Student: An aspartate in a loop of LYR motif-containing protein 9 sits among the heavy-chain loops of this antibody Fv. Here is the target: MAPLPGAELVQRPLQLYRYLLCCCRQLPTQGIQEHYKHAVRQSFRVHADEDNPERIQQIIKRAIEDADWVMNKYRKQH

And here is the starting binder: VH: EVQLVESGGGLVQPGGSLRLSCAASGFTRRISSMHWVRQAPGKGLEWVAYISTSLGFIYYADSVKGRFTISADTSKNTAYLQMNSLRAEDTAVYYCARLRGPDEGGHGGLHYWGQGTLVTVSS VL: DIQMTQSPSSLSASVGDRVTITCRASQSIYDDLAWYQQKPGKAPKLLIYSATSLQSGVPSRFSGSRSGTDFTLTISSLQPEDFATYYCQQYEDYPWTFGQGTKVEIK

The predicted pose of the binder on its target:
């Protein structure tokens, strides 16, 4: 299951960025939120010149799957 | 040889406009991202703007937001800074700069810099 | 916005001295800090990235360290060519911001 509603609408990197930051805000503590926000920012700096459409879509798919895994991890800890 | 070259600087009156260009050459990938950093005479460095056309990111410093527009043409390996409503405090040397990419072993920091182009805003 | 407070604003030292420049971030930036050297009339040159990593081609007398939000650039044995202005810069979040700079003068 997607971590938040609207995952299916994420097709472009900026949409992914905004979506992942929204996911971070749902995490249970400020420390965990800031940890994952940092990871998101770092990842997007690394990919600033990626322009292959197929690779971009693969990255988006994996990022949403990883966000779902992280969100479920901390959901179970409440 | 990797190179960034700025052009388009000059003297302009307050309220005027200039367009700066940053031509990139020698990079193994075509560029789709660029930073602009400026330095007023005798002063420190100020980050101005960033674009990545592949990410769809555009960010500005508050001091230039609404007046400056950053753009890039990846097919020409060139980035631009359109500067409108220029003020005296915009007087500076303007640099374009970029990170080393992951295929170059880079992780952060602005490694590539142009030589700078001087913009003077004066009556 | 993340403020970078750099100190001192200037210093004078002799060749061979150990020089330390500090930079404090107004909030956590992790290791997303760079140090630059700038000589008059020239573009900045990246010295350190990721707070502690030495850029290739930079002499080993330069080093960076981090303690929380406090960052330090150290020149272990100052050389005549190290006369320059040094800047820290965070790249954790937009807008990216620089410290105000430290001018190092050789006696």
């Amino acid at each position: 299951m997607a971590p938040l509603p609207g995952a299916e609408l994420v097709q472009r990197p900026l949409q992914l960025y905004r979506y992942l930051l929204c996911c971070c805000r749902q995490l249970p503590t400020q420390g965990i939120q800031e940890h994952y926000k940092h990871a998101v920012r770092q990842s997007f700096r690394v990919h600033a010149d990626e322009d292959n459409p197929e690779r971009i879509q693969q990255i988006i798919k994996r990022a949403i799957e990883d966000a779902d895994w992280v969100m479920n991890k901390y959901r179970k800890q409440h | 040889e990797v190179q960034l070259v700025e052009s388009g600087g000059g003297l302009v009156q307050p309220g005027g406009s200039l367009r700066l260009s940053c031509a990139a050459s020698g990079f193994t990938r075509r560029i789709s991202s660029m930073h602009w950093v400026r330095q007023a005479p005798g002063k420190g460095l100020e980050w101005v703007a960033y674009i990545s056309t592949s990410l769809g990111f555009i960010y500005y410093a508050d001091s230039v937001k609404g007046r400056f527009t950053i753009s890039a043409d990846t097919s020409k390996n060139t980035a631009y800074l359109q500067m409108n409503s220029l003020r005296a405090e915009d007087t500076a040397v303007y640099y374009c700069a970029r990170l080393r990419g992951p295929d170059e072993g880079g992780h952060g920091g602005l490694h590539y810099w142009g030589q700078g182009t001087l913009v003077t805003v004066s009556s | 916005d993340i403020q970078m407070t750099q100190s001192p604003s200037s210093l004078s030292a002799s060749v061979g001295d150990r020089v330390t420049i500090t930079c404090r971030a107004s909030q956590s930036i992790y290791d997303d800090l760079a140090w630059y050297q700038q000589k008059p009339g020239k573009a900045p040159k990246l010295l350190i990235y990721s707070a502690t990593s030495l850029q290739s081609g930079v002499p080993s007398r330069f080093s960076g360290s981090r303690s929380g939000t406090d960052f330090t650039l150290t020149i272990s044995s100052l050389q005549p060519e190290d006369f320059a202005t040094y800047y820290c810069q965070q790249y954790e979040d937009y807008p990216w911001t620089f410290g105000q700079g430290t001018k190092v003068e050789i006696k």

How do they meet?

Tutor: Everything here, structures and outcomes alike, is predicted by computation rather than measured. Numbering runs sequentially along each chain, with heavy and light marking the binder's residues. That aspartate, target D49, hydrogen-bonds with heavy S32 and S33 and forms a salt bridge with heavy R98. Heavy S52 and S54 bond to the neighbouring target backbone, while heavy L55 and F57 cover a hydrophobic patch around target F44. The light chain meets target E34, H38, R41 and R45 along a helix.

Student: If heavy F57M and P102R go into the binder, what outcome do you anticipate?

Tutor: Essentially no change in predicted binding, so the starting design remains the parent, the best so far. The phenylalanine lies against target L14, Y17 and F44, whereas methionine reaches only Y17. In CDR-H3, arginine trades the proline's contact with target V46 for H47, and heavy R29 now touches target D49. Gains and losses may cancel.

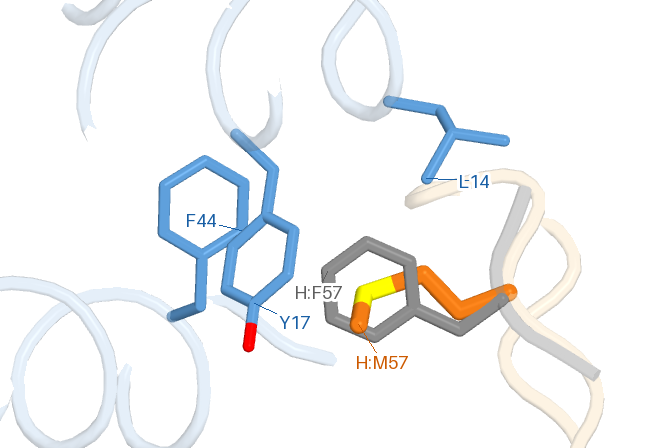
Heavy F57M beside target L14, Y17 and F44, with the old side chain gray, the new one orange and target residues blue. In every panel, a dashed line is a polar contact in that particular model; the text counts only contacts that most of the models share.

Student: With heavy S54E and light Y30F, is the complex more or less stable?

Tutor: Far less stable in the prediction, with no reliable pose. In the parent, heavy S54 hydrogen-bonds to the backbone of target A48 and E50, and light Y30 to that of target E34. Glutamate plausibly brings unwelcome bulk and negative charge to an acidic loop, though its effect isn't isolated.

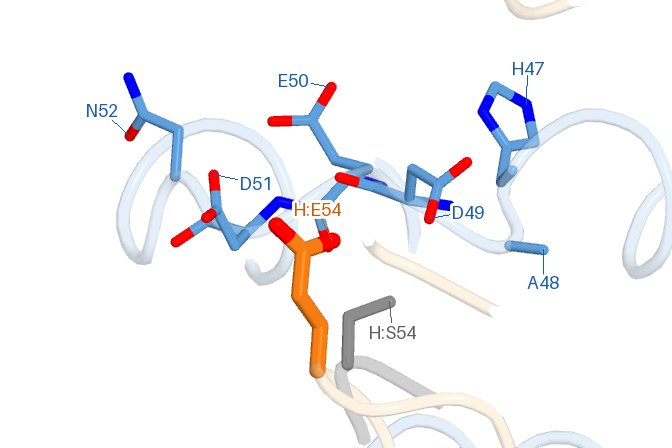
Heavy S54E laid onto the parent's pose, near target A48, D49 and E50.

Student: What is the impact of heavy S33T, S54I, Y59V and R98G?

Tutor: Predicted binding strength decreases sharply, and the binder's position becomes uncertain. Glycine cannot replace the arginine's salt bridge to target D49, and branched side chains may crowd the loop where the serines form hydrogen bonds. Heavy Y59 only grazes target Y17 in the parent.

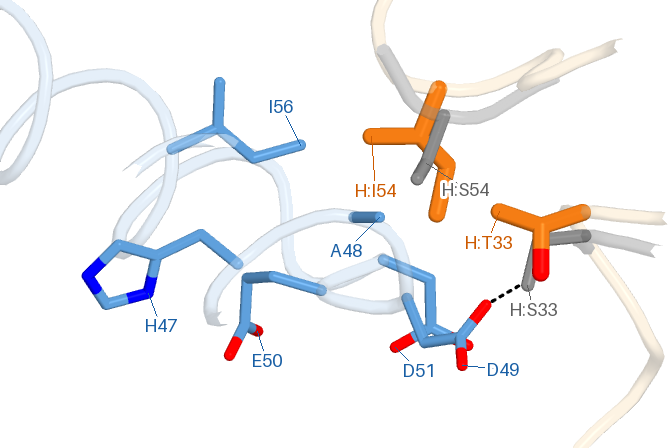
Heavy S54I and S33T around target A48, D49 and E50.

Student: Do heavy S32E and F57L bring about stronger binding than the parent's?

Tutor: No, modelled binding weakens greatly, leaving no trustworthy arrangement to inspect. Glutamate replaces a hydrogen-bond partner of target D49 with a like charge, so repulsion is a reasonable guess. Leucine also removes the ring lying against target L14, Y17 and F44.

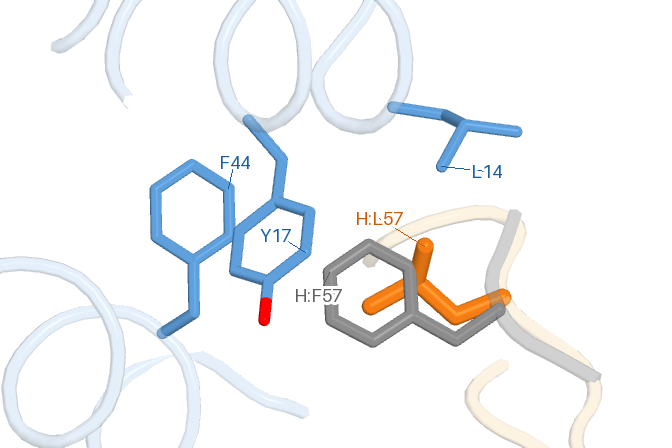
Heavy F57L laid onto the parent's pose, beside target L14, Y17 and F44.

Student: Could heavy Y50L and S54L cost the binder some of its grip?

Tutor: Yes, the predicted grip loosens severely, and the pose is unresolved. Heavy Y50 merely brushes target A48, but heavy S54 bonds to the loop's backbone. Leucine is uncharged, so extra size or the missing hydroxyl would explain the results at heavy 54 better than charge alone.

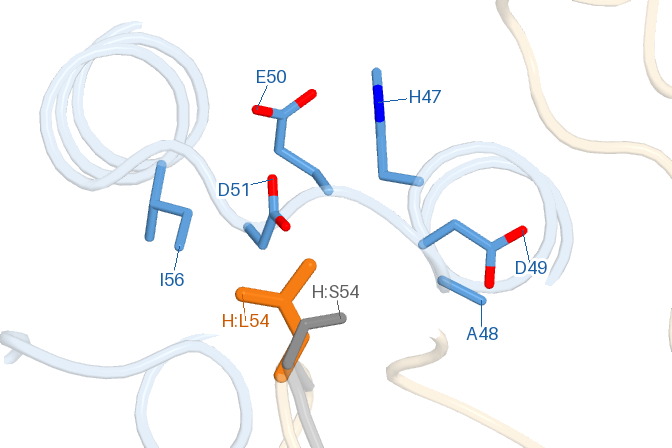
Heavy S54L next to target A48, D49 and E50.

Student: Is the heavy L55T design a stronger binder than the parent?

Tutor: No, it is predicted to be equivalent, and the parent stays. Leucine contacts target P13, F44 and A48 and makes a backbone hydrogen bond with target L14. Threonine keeps only F44, which suggests that the rest contribute little.

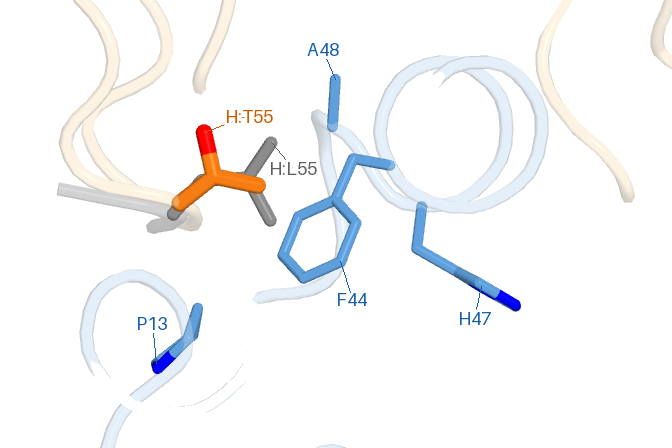
Heavy L55T with target P13, F44 and A48.

Student: What do you anticipate from heavy G101R?

Tutor: An improvement in predicted binding, and this design becomes the parent. The CDR-H3 glycine has no lasting contact with the target, while arginine reaches target D49 and rests against it. A long, positive side chain probably suits this acidic loop, although no salt bridge from it appears here.

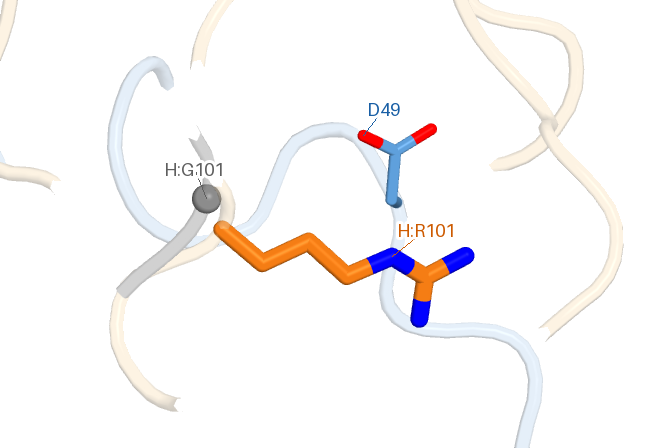
Heavy G101R beside target D49.

Student: Is the complex more or less stable with heavy S52R, S54D and Y59W plus light E92Y?

Tutor: Much less stable, as computed, with no dependable pose. The serine hydroxyls facing the backbone of target A48 and E50 are gone, as is the charge that pairs light E92 with target R41. Heavy 59, on the fringe near target Y17, also grows. Any of these could contribute.

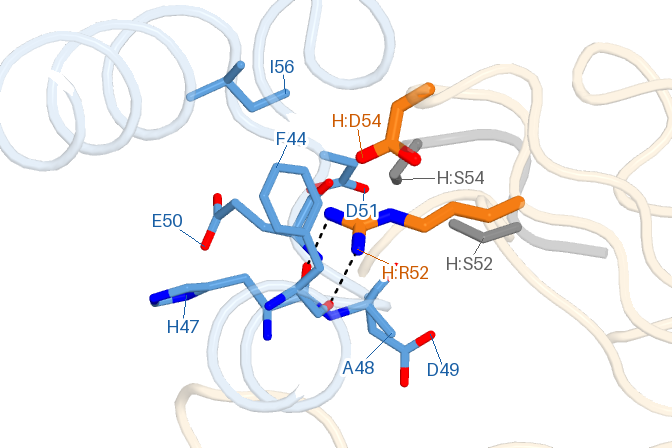
Heavy S54D and S52R near target A48, D49 and E50.

Student: How do heavy S52Y and light W96G affect binding strength?

Tutor: It is predicted to fall steeply, and the binder cannot be placed with confidence. Tyrosine may be too large where serine bonds to the backbone of target A48, and glycine removes the broad ring that supports target R45.

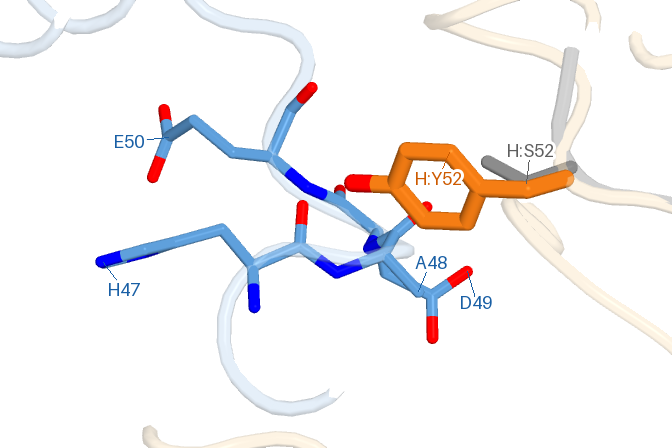
Heavy S52Y laid onto the parent's pose, by target H47, A48 and D49.

Student: Does stronger binding result from heavy S32Y, S33T and L55R with light Y30F?

Tutor: No, predicted binding weakens. These mutations alter the serines holding target D49, put a charge where leucine meets target P13 and F44, and remove the hydroxyl near target E34. With the pose uncertain, the contacts cannot say which matters.

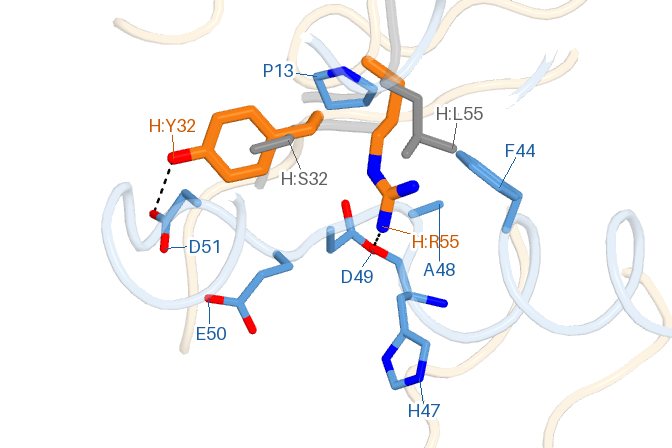
Heavy L55R and S32Y with target P13, F44 and D49.

Student: Could heavy S33Y, S52L and R98H with light E92N cost some grip?

Tutor: Yes, the modelled grip loosens drastically, and no clear pose emerges. In the parent, heavy S33 and R98 hold target D49, heavy S52 bonds to target A48, and light E92 pairs with target R41. Enlarging the serines while giving up those charges probably disturbs both chains' polar contacts.

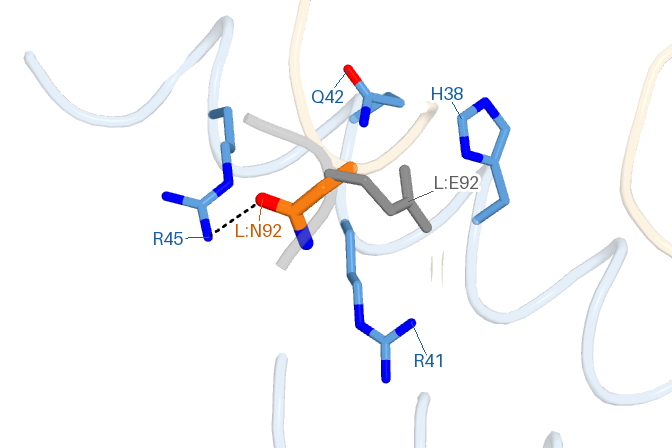
Light E92N among target H38, R41, Q42 and R45.

Student: Is the design with heavy H107S and light Y30F a stronger binder?

Tutor: Yes, stronger by prediction, and it is the new parent. Phenylalanine gives up the hydrogen bond to the backbone of target E34 but lies against E34, H35 and H38. Heavy 107 loses a glancing contact with target R45. Meanwhile heavy R101 gains a salt bridge to target D49, and light D32 regains a hydrogen bond to target H38. Either mutation could be responsible, but the earlier declines involving light Y30F probably owe more to its companions.

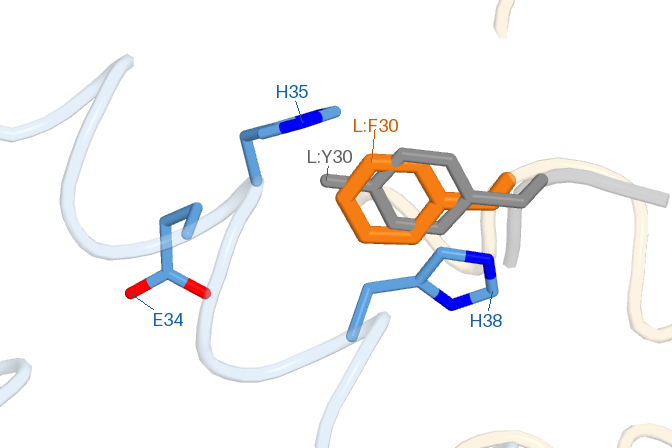
Light Y30F beside target E34, H35 and H38.

Student: What would you expect from heavy F57M and P102K with light F30Y and W96Y?

Tutor: A decline in predicted binding, so the parent stays. Methionine loses target L14 and F44, light Y96 only skims target R45, and heavy R101 loses its salt bridge. Light Y30 recovers its hydrogen bond but leaves target H35. Lysine sits closer to target V46 than proline does, apparently without making up for the losses.

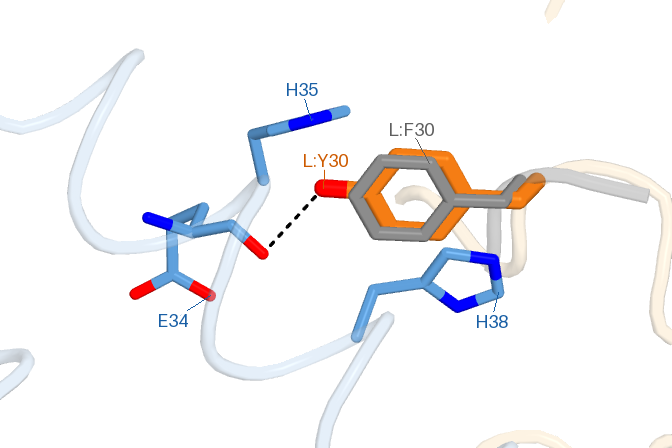
Light F30Y with target E34, H35 and H38.

Student: Would heavy I31V and S32P make the complex more or less stable?

Tutor: More stable, the model predicts, and both carry forward. Valine loses a faint contact with target D49, proline rests against D49 without the serine's hydrogen bonds, and heavy S33 loses its backbone bond to it. The contacts don't explain this gain.

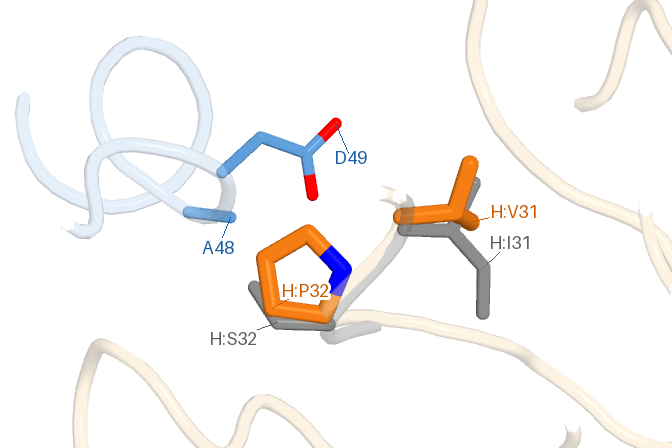
Heavy S32P and I31V near target A48 and D49.

Student: What is the impact of heavy P32S, L55T, F57M and H111Y?

Tutor: Computed binding strength increases, making this the parent. The backbone bonds from heavy 32 and 33 to target D49 return, and heavy S54 now touches it too. Threonine again keeps only target F44, methionine covers target Y17 and F44 but not L14, and heavy 111 makes no persistent contact either way. The restored bonds may help, but designs improve both on gaining and on losing the proline, so the reversal cannot simply take the credit.

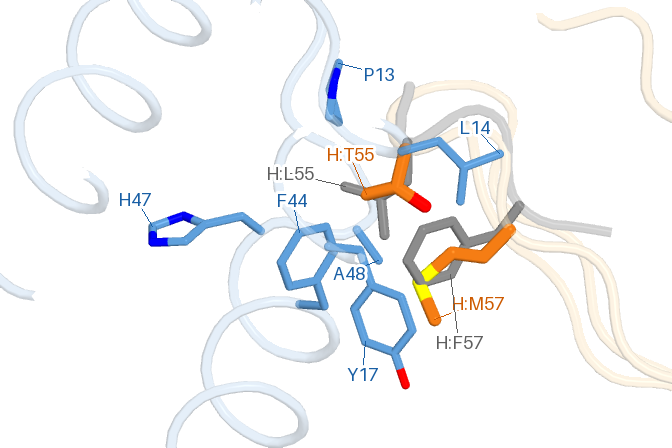
Heavy L55T and F57M by target P13, L14, Y17 and F44.

Student: Do heavy S52N and light E92Y give stronger binding than the parent's?

Tutor: No, binding is expected to weaken greatly, and the pose is unreliable. Even asparagine may fit poorly where serine meets the backbone of target A48. Tyrosine also replaces a glutamate that hydrogen-bonds to target H38 and pairs with target R41, so the cause remains ambiguous.

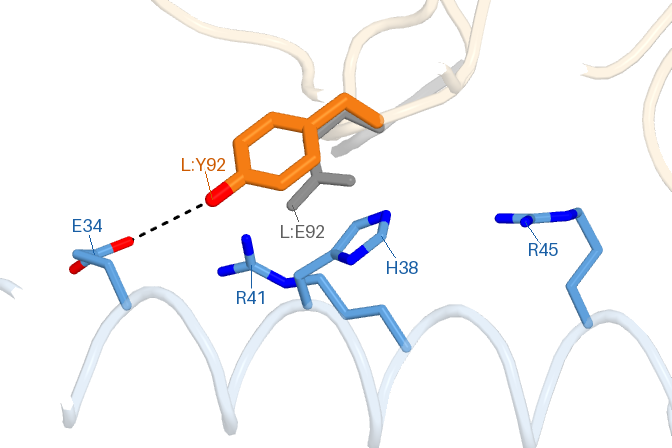
Light E92Y beside target H38, R41 and R45.

Student: Could heavy S32L and light D93Y cost the binder some grip?

Tutor: No, the predicted grip tightens, and both are kept. Leucine retains the backbone bond to target D49 and extends its contact to target D51. Tyrosine exchanges the salt bridge with target R41 for a hydrogen bond while still lying against it, and light E92 settles against R41 as well. This added packing may outweigh the lost contacts of heavy R101 with target D49 and light F30 with target H35.

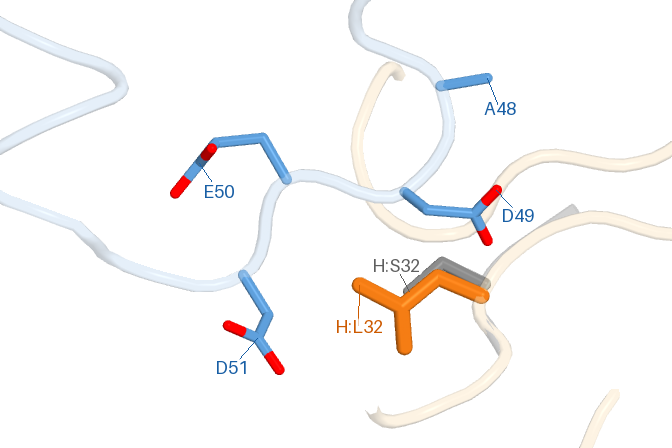
Heavy S32L with target D49, E50 and D51.

Student: Which design is best overall?

Tutor: That one, which is predicted to bind far better than the start. It carries heavy I31V, S32L, L55T, F57M, G101R, H107S and H111Y, with light Y30F and D93Y. Its sequence is: VH: EVQLVESGGGLVQPGGSLRLSCAASGFTRRVLSMHWVRQAPGKGLEWVAYISTSTGMIYYADSVKGRFTISADTSKNTAYLQMNSLRAEDTAVYYCARLRRPDEGGSGGLYYWGQGTLVTVSS VL: DIQMTQSPSSLSASVGDRVTITCRASQSIFDDLAWYQQKPGKAPKLLIYSATSLQSGVPSRFSGSRSGTDFTLTISSLQPEDFATYYCQQYEYYPWTFGQGTKVEIK

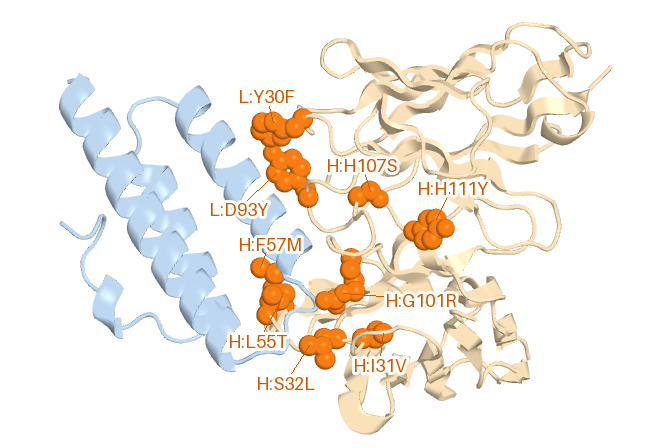
The whole final complex, with the target pale blue, the binder pale orange and side chains that differ from the start as orange spheres.

Student: So what does this target want from a binder?

Tutor: At the acidic loop, target A48 to D51, the predictions favor small hydrogen-bonding side chains backed by positive charge: serines at heavy 33, 52 and 54, and arginine at heavy 98. Every design that replaces one of these fares worse, though always alongside other mutations. Arginine at heavy 101 is the only gain shown in isolation. Heavy 32 can bond through its backbone and accepts serine, proline or leucine.

Along the helix, they favor acids paired with the target's arginines, light D32 with target R45 and light E92 with target R41. Around these sit aromatic rings: light F30 on target H38, light Y93 on target R41, and light Y91 and W96 on target R45. The patch at target Y17 and F44 seems more forgiving, accepting threonine at heavy 55 and methionine at heavy 57.

The predictions argue against larger side chains at heavy 33, 52 and 54, new negative charge near target D49, and giving up heavy R98, light E92 or light W96.